Biochemist: A methionine on one of the target's helices draws a cluster of binder side chains around it. The target is a C_GCAxxG_C_C family protein from Kiritimatiellota, possibly just one domain of it, and the binder is an 80-residue minibinder.

Target: MEPLKKTEQLIETGFFSDRDFNCAESVLAAANKTYGWELPHDALKLASGFGGGVGGQELLCGALSGGVMALGKLFVQDRAHESNLIKTIIQEYFDLFEKEMGSNECAPLKEMHRTESEGCLQVIQASTRCLDRIVEKYQAQLNGS

Starting binder: MKLSPKLERFVKYGQDHLRREARRQGARDLADFPEAEAEKTINELASNIPNMSEAEKAIFRRAMMEAYREDARENRRARQ

The two are predicted to dock like this:
């Protein structure tokens, strides 16, 4: 039986580094491939502005932004106010990530976890690991499943 | 305690994390967050930060506990 690390495993193969993607693009693109969405290029560009903590401002982590986009696609049927499900899922996603990494903000995350050899790979890996855990927990509630 | 500029920043980041974790667990502030929970949170954070050597992690843990206790004392005083 395959392990629960579907999206994280794709990131570990170098998917991010081969494409010169920022963190948000990397997470969304990895989810796109993992779940077979075949998103058009224009849809993937929606993630581009979230890199560097939203336009380089070092605010919200870009890897988390990419995960939010992926979770929205996975769990929202029509719109945000259809239920409280997506809000609950995003809150739990952030709680898992922050417990592991110590922050949800780009600047502290880069300083604590960015290395010369790997850049922000550990941050991206944590984002995708938390994404995979959330998908497993809420698997019965996936839209389009 | 005198900290390198790097560790001063890491302690600031760590204190922000600790306050958020306390709020997530229902504490109003660190005066309401038990010392054992703070120490557990600090140890888990330190274990996950690759940009500290083992010597730096030891200093970080001590500095974080000191900052936690000072923050908790300040909050207790403010409530009186």
């Amino acid at each position: 039986m395959e392990p629960l690390k579907k999206t994280e495993q794709l990131i570990e193969t170098g998917f991010f580094s081969d494409r010169d993607f920022n963190c948000a693009e990397s997470v969304l693109a990895a989810a796109n491939k993992t779940y077979g969405w075949e998103l058009p290029h224009d849809a993937l560009k929606l993630a581009s502005g979230f890199g560097g903590g939203v336009g380089g401002q070092e605010l919200l982590c870009g890897a988390l932004s990419g995960g939010v986009m992926a979770l929205g696609k996975l769990f929202v049927q029509d719109r945000a106010h259809e239920s409280n499900l997506i809000k609950t899922i995003i809150q739990e996603y952030f709680d898992l990530f922050e417990k592991e990494m110590g922050s949800n903000e780009c600047a502290p995350l880069k300083e604590m976890h960015r290395t010369e050899s790997e850049g922000c790979l550990q941050v991206i890996q944590a984002s995708t690991r938390c994404l995979d855990r959330i998908v497993e927990k809420y698997q019965a509630q996936l839209n389009g499943s | 305690m005198k900290l390198s500029p790097k560790l001063e920043r890491f302690v600031k980041y760590g204190q922000d994390h600790l306050r958020r974790e306390a709020r997530r667990q229902g504490a109003r502030d660190l005066a309401d967050f038990p010392e054992a929970e703070a120490e557990k949170t600090i140890n888990e954070l330190a274990s996950n930060i690759p940009n500290m050597s083992e010597a730096e992690k030891a200093i970080f843990r001590r500095a974080m506990m000191e900052a936690y206790r000072e923050d908790a004392r300040e909050n207790r005083r403010a409530r009186q």

How do they meet?

Structural biologist: Every structure and outcome here is computed, not measured. That methionine, Met112, touches Phe10 and Tyr13 on the binder's first helix, and Ile49 and Asn51 in the loop after its second. The binder's Arg9 and Arg20 form salt bridges with the target's Glu111 and Glu98.

Biochemist: The first variant combines Phe10→Leu, Glu21→Arg, Leu45→Met and Asn51→Ser. What happens?

Structural biologist: The modelled interface deteriorates, and the binder cannot be placed reliably. Its Phe10 lay against the target's Glu111 and Met112, while its Asn51 hydrogen-bonded to the target backbone. Smaller side chains may fall short of those partners, but no single swap can be blamed.

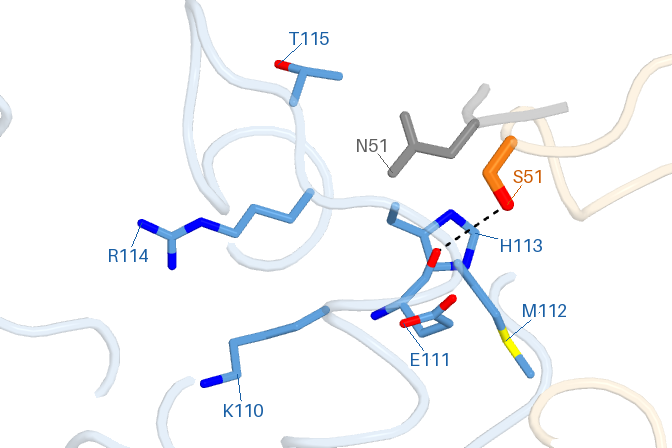
Asn51→Ser beside target Glu111, Met112 and Arg114, with the old side chain gray, the new one orange and target residues blue. Here and below, any dashes link polar atoms that lie close in one sampled model; the text counts only contacts that most of the models share.

Biochemist: And Pro50→Val, in the starting binder's loop?

Structural biologist: That is predicted to be beneficial, and it gives us the best design so far. Proline rested on the target's His113. Valine keeps that contact, reaches target Gln122 and makes a backbone-to-backbone hydrogen bond with Met112, as the binder's Asn51 now does too. Proline lacks a backbone NH, so supplying one plausibly helps the loop pair with the target.

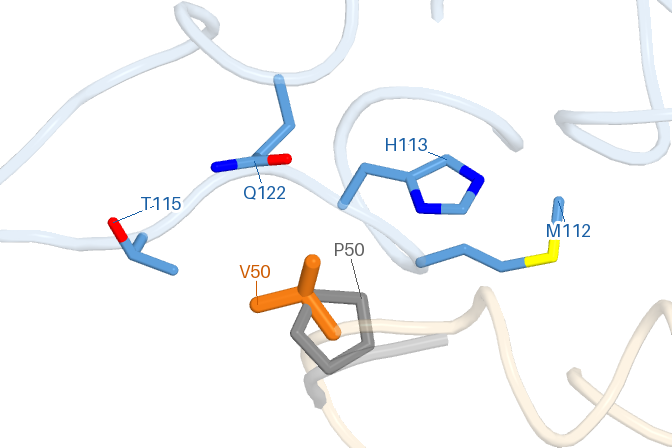
Pro50→Val beside target Met112, His113 and Gln122.

Biochemist: Building on that, what about Arg20→Gln, Arg24→Asn and Val50→Ile?

Structural biologist: The modelled interface deteriorates sharply, leaving no trustworthy arrangement. In the best design so far, both first-helix arginines pair with the target's Glu98, and Arg24 also with Asp95. Neutral amides cannot form salt bridges, which may matter, though the larger isoleucine could also contribute.

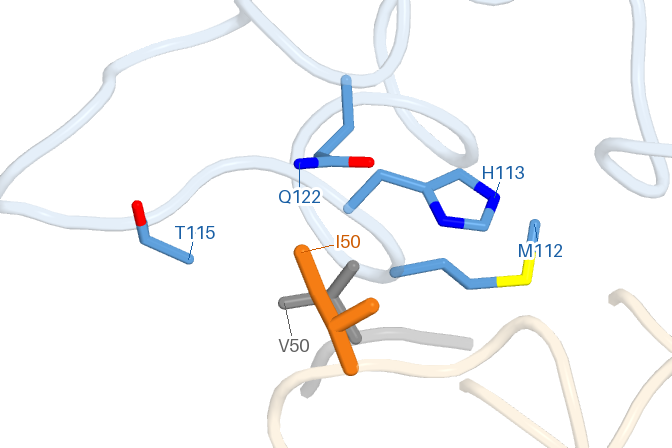
Val50→Ile, overlaid on the earlier design's pose, near target Met112, His113 and Gln122.

Biochemist: What does Gln25→Arg do, on the first helix?

Structural biologist: It is predicted to be neutral, so glutamine stays. Neither side chain makes a consistent contact with the target.

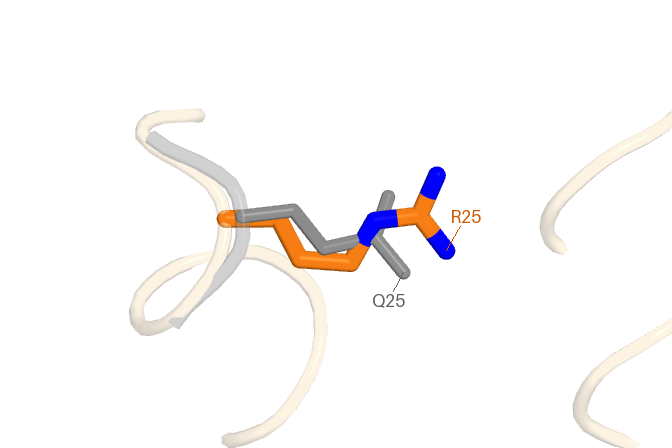
Gln25→Arg, with no target residue near enough to draw.

Biochemist: How about Gln15→Met, His17→Gln, Ile49→Leu and Val50→Pro?

Structural biologist: Together they are predicted to be strongly deleterious, and the binder's placement becomes uncertain. Proline takes away the loop's backbone NH again, but the starting design tolerated that, so other changes probably contribute. The binder's His17 lay against target Glu98, Lys99 and Gly102, and its Ile49 against Met112 and His113.

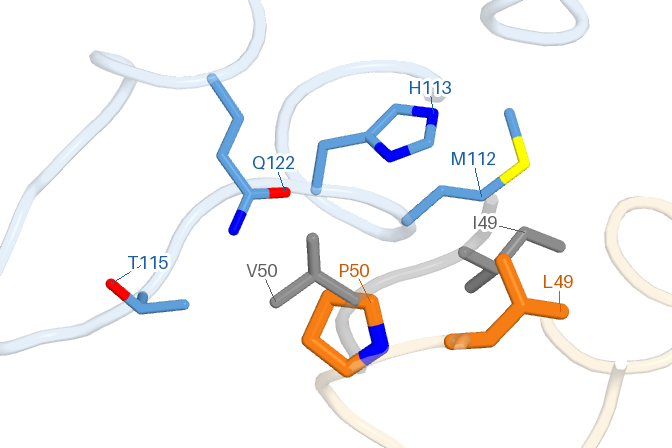
Val50→Pro and Ile49→Leu near target Met112, His113 and Gln122.

Biochemist: And Ile49→Gln alone?

Structural biologist: The modelled interface deteriorates severely, and this time one swap is responsible. The binder's isoleucine nestled against the target's Met112 and His113, whereas with glutamine no dependable complex emerges. I infer that this spot suits a branched hydrocarbon better than a flexible amide, which is costly to remove from water.

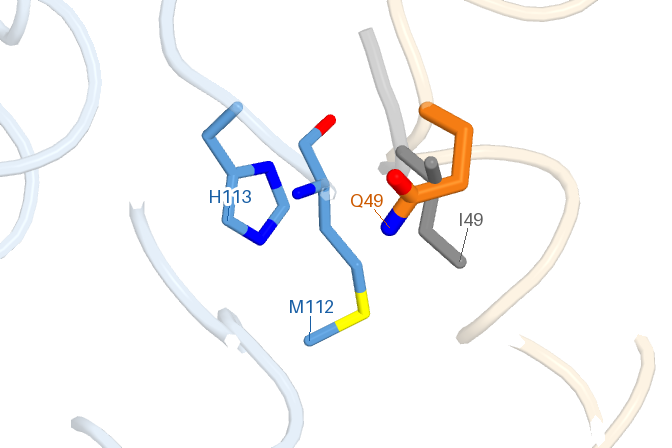
Ile49→Gln, overlaid on the earlier design's pose, beside target Met112 and His113.

Biochemist: What of three neighbouring loop swaps, Ile49→Tyr, Val50→Thr and Asn51→Lys?

Structural biologist: The set is predicted to be highly deleterious, with no clear binding mode. All three original residues engaged the target's Met112. Tyrosine may be too bulky, and lysine cannot mimic the short amide of asparagine, which likely serves the hydrogen bonds to the backbone of target Glu111 and Arg114.

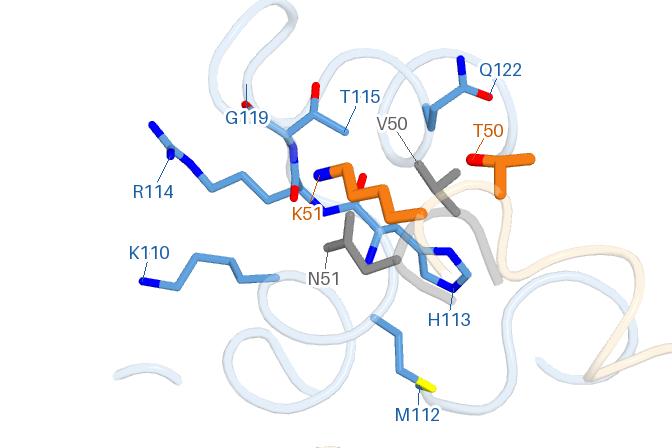
Asn51→Lys and Val50→Thr, overlaid on the earlier design's pose, near target Met112, His113 and Arg114.

Biochemist: Then Phe10→Tyr, His17→Ala, Ile49→Leu and Val50→Lys?

Structural biologist: Here the modelled interface deteriorates greatly, and the new contacts cannot be read with confidence. Alanine gives up the ring that lay by the target's Gly102, while the other swaps all alter residues touching Met112. Leucine resembles isoleucine chemically, but with so much else changing, its own effect is unknown.

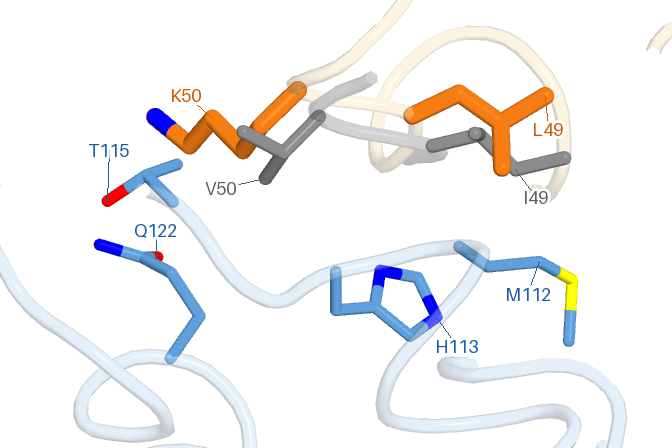
Val50→Lys and Ile49→Leu near target Met112, His113 and Gln122.

Biochemist: How do Arg9→Met, Arg20→Met and Leu45→Asn fare?

Structural biologist: A large deterioration is predicted, and the binder finds no convincing position. Methionine keeps much of arginine's length without its charge, so it cannot sustain the salt bridges to the target's Glu111 and Glu98. That is a plausible cause, since the binder's Leu45 only grazed the target.

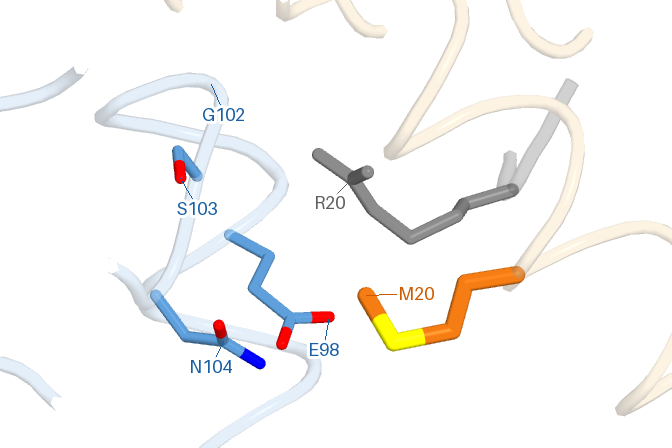
Arg20→Met near target Glu98, Gly102, Ser103 and Asn104.

Biochemist: What about Tyr13→Ile, Glu21→Gln and Arg24→His, all on the first helix?

Structural biologist: This variant is predicted to be roughly neutral, and it is not carried forward. Isoleucine still touches the target's Pro108 and Met112 but loses tyrosine's hydrogen bond to Glu111. The salt bridges from binder Glu21 to target Lys99, and from Arg24 to Asp95 and Glu98, fade to glancing contacts, and the binder's Arg20 loses its bridge too. The contacts don't explain why this costs so little, but they caution against treating each salt bridge as essential.

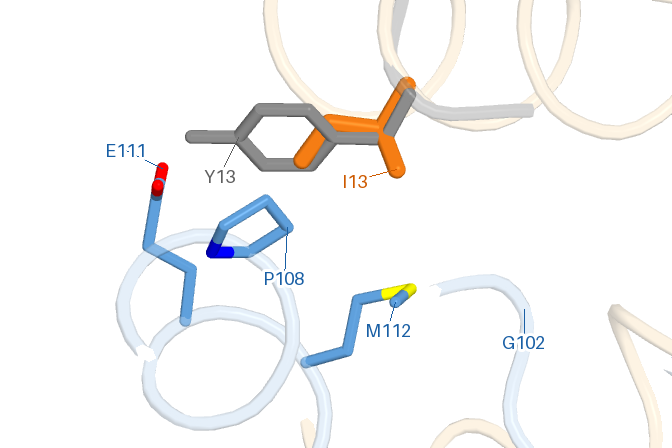
Tyr13→Ile beside target Pro108, Glu111 and Met112.

Biochemist: And Arg20→Lys, Glu44→Pro and Asn51→Lys?

Structural biologist: They are predicted to be deleterious, leaving the placement in doubt. Lysine retains the charge of the binder's Arg20, though perhaps not its hydrogen bond to target Gly102. Proline could distort the binder's second helix, and the loop again loses its asparagine.

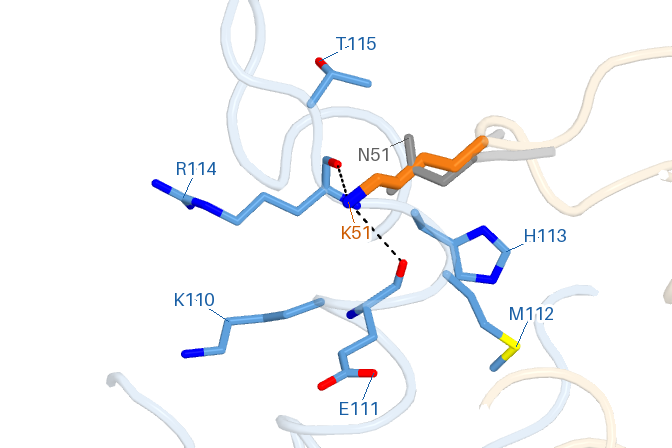
Asn51→Lys near target Glu111, Met112 and Arg114.

Biochemist: What comes of Arg9→Val, Arg24→Ala and Leu45→Ile?

Structural biologist: The modelled interface deteriorates markedly, with no reliable fit. Short nonpolar side chains cannot pair with the target's Glu111, Asp95 or Glu98 as the arginines did. Replacing the binder's Arg24 was tolerated in another combination, which casts some suspicion on position 9 without isolating it.

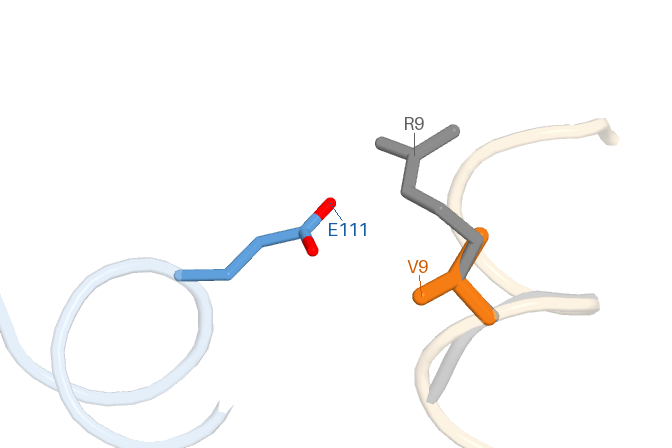
Arg9→Val, overlaid on the earlier design's pose, beside target Glu111.

Biochemist: How about Phe10→Tyr, Asn48→Leu and Asn51→Ile?

Structural biologist: The combination is predicted to be very deleterious, and the complex is poorly defined. The binder's Asn48, at the end of its second helix, hydrogen-bonded to the backbone of target Glu100, and Asn51 to that of Glu111 and Arg114. Hydrocarbon side chains cannot make such bonds, though the hydroxyl added at binder position 10 may also play a part.

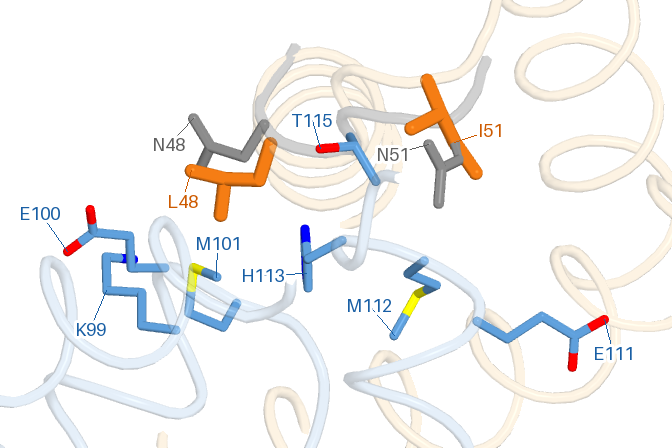
Asn51→Ile and Asn48→Leu, overlaid on the earlier design's pose, near target Glu100, Glu111, Met112 and His113.

Biochemist: What about His17→Asn, Glu21→Leu, Phe60→Trp and Glu70→Ala?

Structural biologist: The modelled interface improves substantially, making this the best design so far. Where histidine simply leaned on the target, the binder's Asn17 hydrogen-bonds to the backbone of Glu98 and Ser103 while still touching Gly102. Its Leu21 trades the salt bridge with target Lys99 for close contact with Asp95 and Lys99, whose carbon atoms can accommodate a nonpolar neighbour.

Elsewhere, the binder's Leu45 settles against target Met101 and Gly102, its Arg24 reaches Phe94, and its Arg20 loses the hydrogen bond to Gly102. The swaps at 60 and 70, on the binder's third helix, make no lasting target contact. Positions 17 and 21 are therefore the likelier contributors, but neither is isolated.

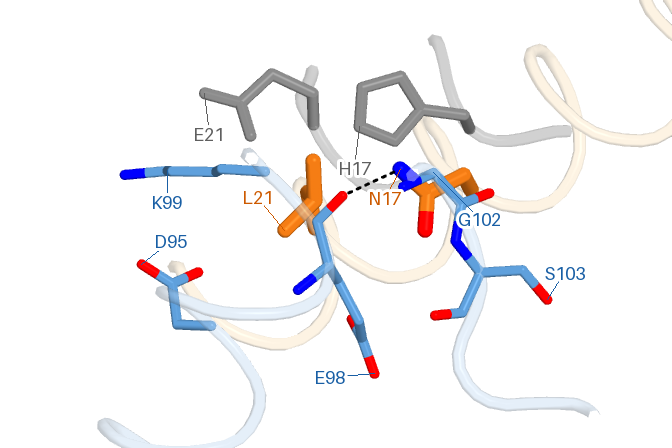
His17→Asn and Glu21→Leu beside target Asp95, Glu98, Lys99, Gly102 and Ser103.

Biochemist: On that background, what does Ala58→Glu do?

Structural biologist: The modelled interface is essentially unchanged, and alanine stays. This third-helix position does not engage the target with either residue.

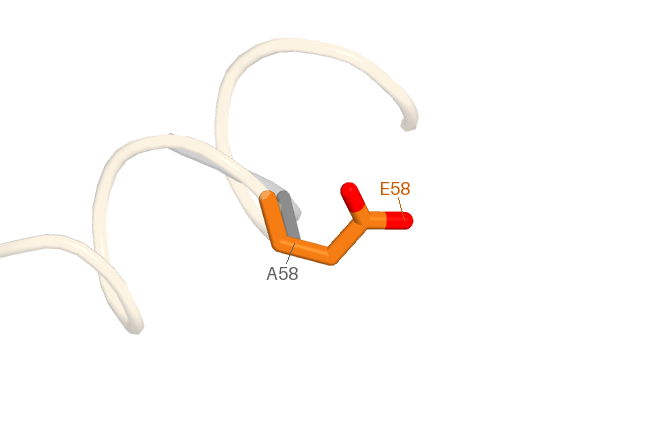
Ala58→Glu, with no target residue within drawing range.

Biochemist: And Gln25→Arg, Leu45→Ser and Met52→Leu?

Structural biologist: These are predicted to be beneficial, and all three are kept. The binder's Ser45 gives up leucine's contacts with target Met101 and Gly102, and instead hydrogen-bonds to the backbone of Lys99 through both side chain and backbone. A small residue may let the second helix approach more closely. Meanwhile, the binder's Arg20 switches its salt bridge from target Glu98 to Glu105.

The new Arg25, neutral alone in an earlier design, sits near the like charge of target Lys99, and the new Leu52 has no stable target contact. Serine offers the most direct explanation, though that remains an inference.

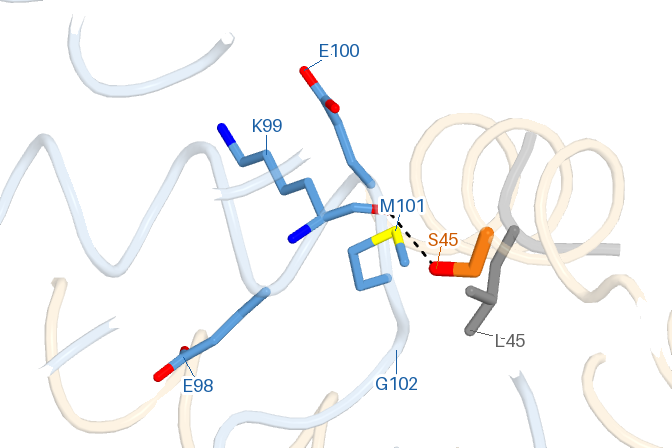
Leu45→Ser beside target Lys99, Met101 and Gly102.

Biochemist: Which design comes out best overall?

Structural biologist: That last variant, whose modelled interface is confidently placed and greatly improved over the start. It carries His17→Asn, Glu21→Leu, Gln25→Arg, Leu45→Ser, Pro50→Val, Met52→Leu, Phe60→Trp and Glu70→Ala.

Final binder: MKLSPKLERFVKYGQDNLRRLARRRGARDLADFPEAEAEKTINESASNIVNLSEAEKAIWRRAMMEAYRADARENRRARQ

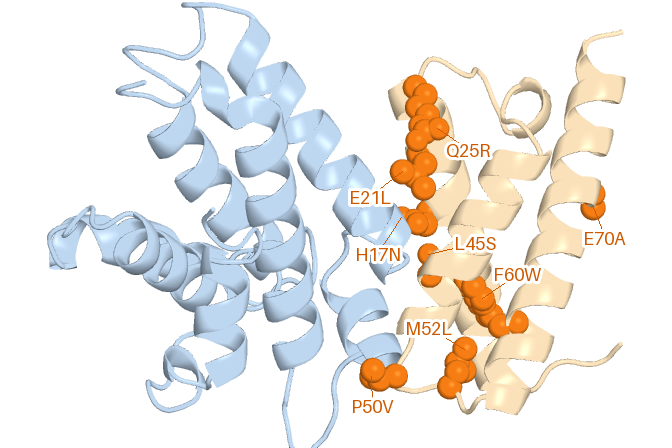
The whole final complex, with the target pale blue, the binder pale orange and side chains that differ from the start as orange spheres.

Biochemist: So what does this target want from a binder?

Structural biologist: The predictions favor nonpolar cover around the target's Met112 and His113, supplied by the binder's Phe10, Tyr13, Ile49 and Val50. The single swaps give the firmest lessons: isoleucine over glutamine at 49, and valine over proline at 50.

They also favor short polar side chains facing exposed target backbone, with asparagine at binder positions 17, 48 and 51 and serine at 45, plus leucine at 21 against target Lys99. The binder's arginines at 9, 20 and 24 complement the target's Glu111, Glu105, Asp95 and Glu98. That evidence comes from combined swaps, and some of those salt bridges appear dispensable.

The things to avoid, on these predictions, are a polar residue at binder position 49, proline at 50, replacing the loop's Asn51, and removing several of the first-helix arginines at once.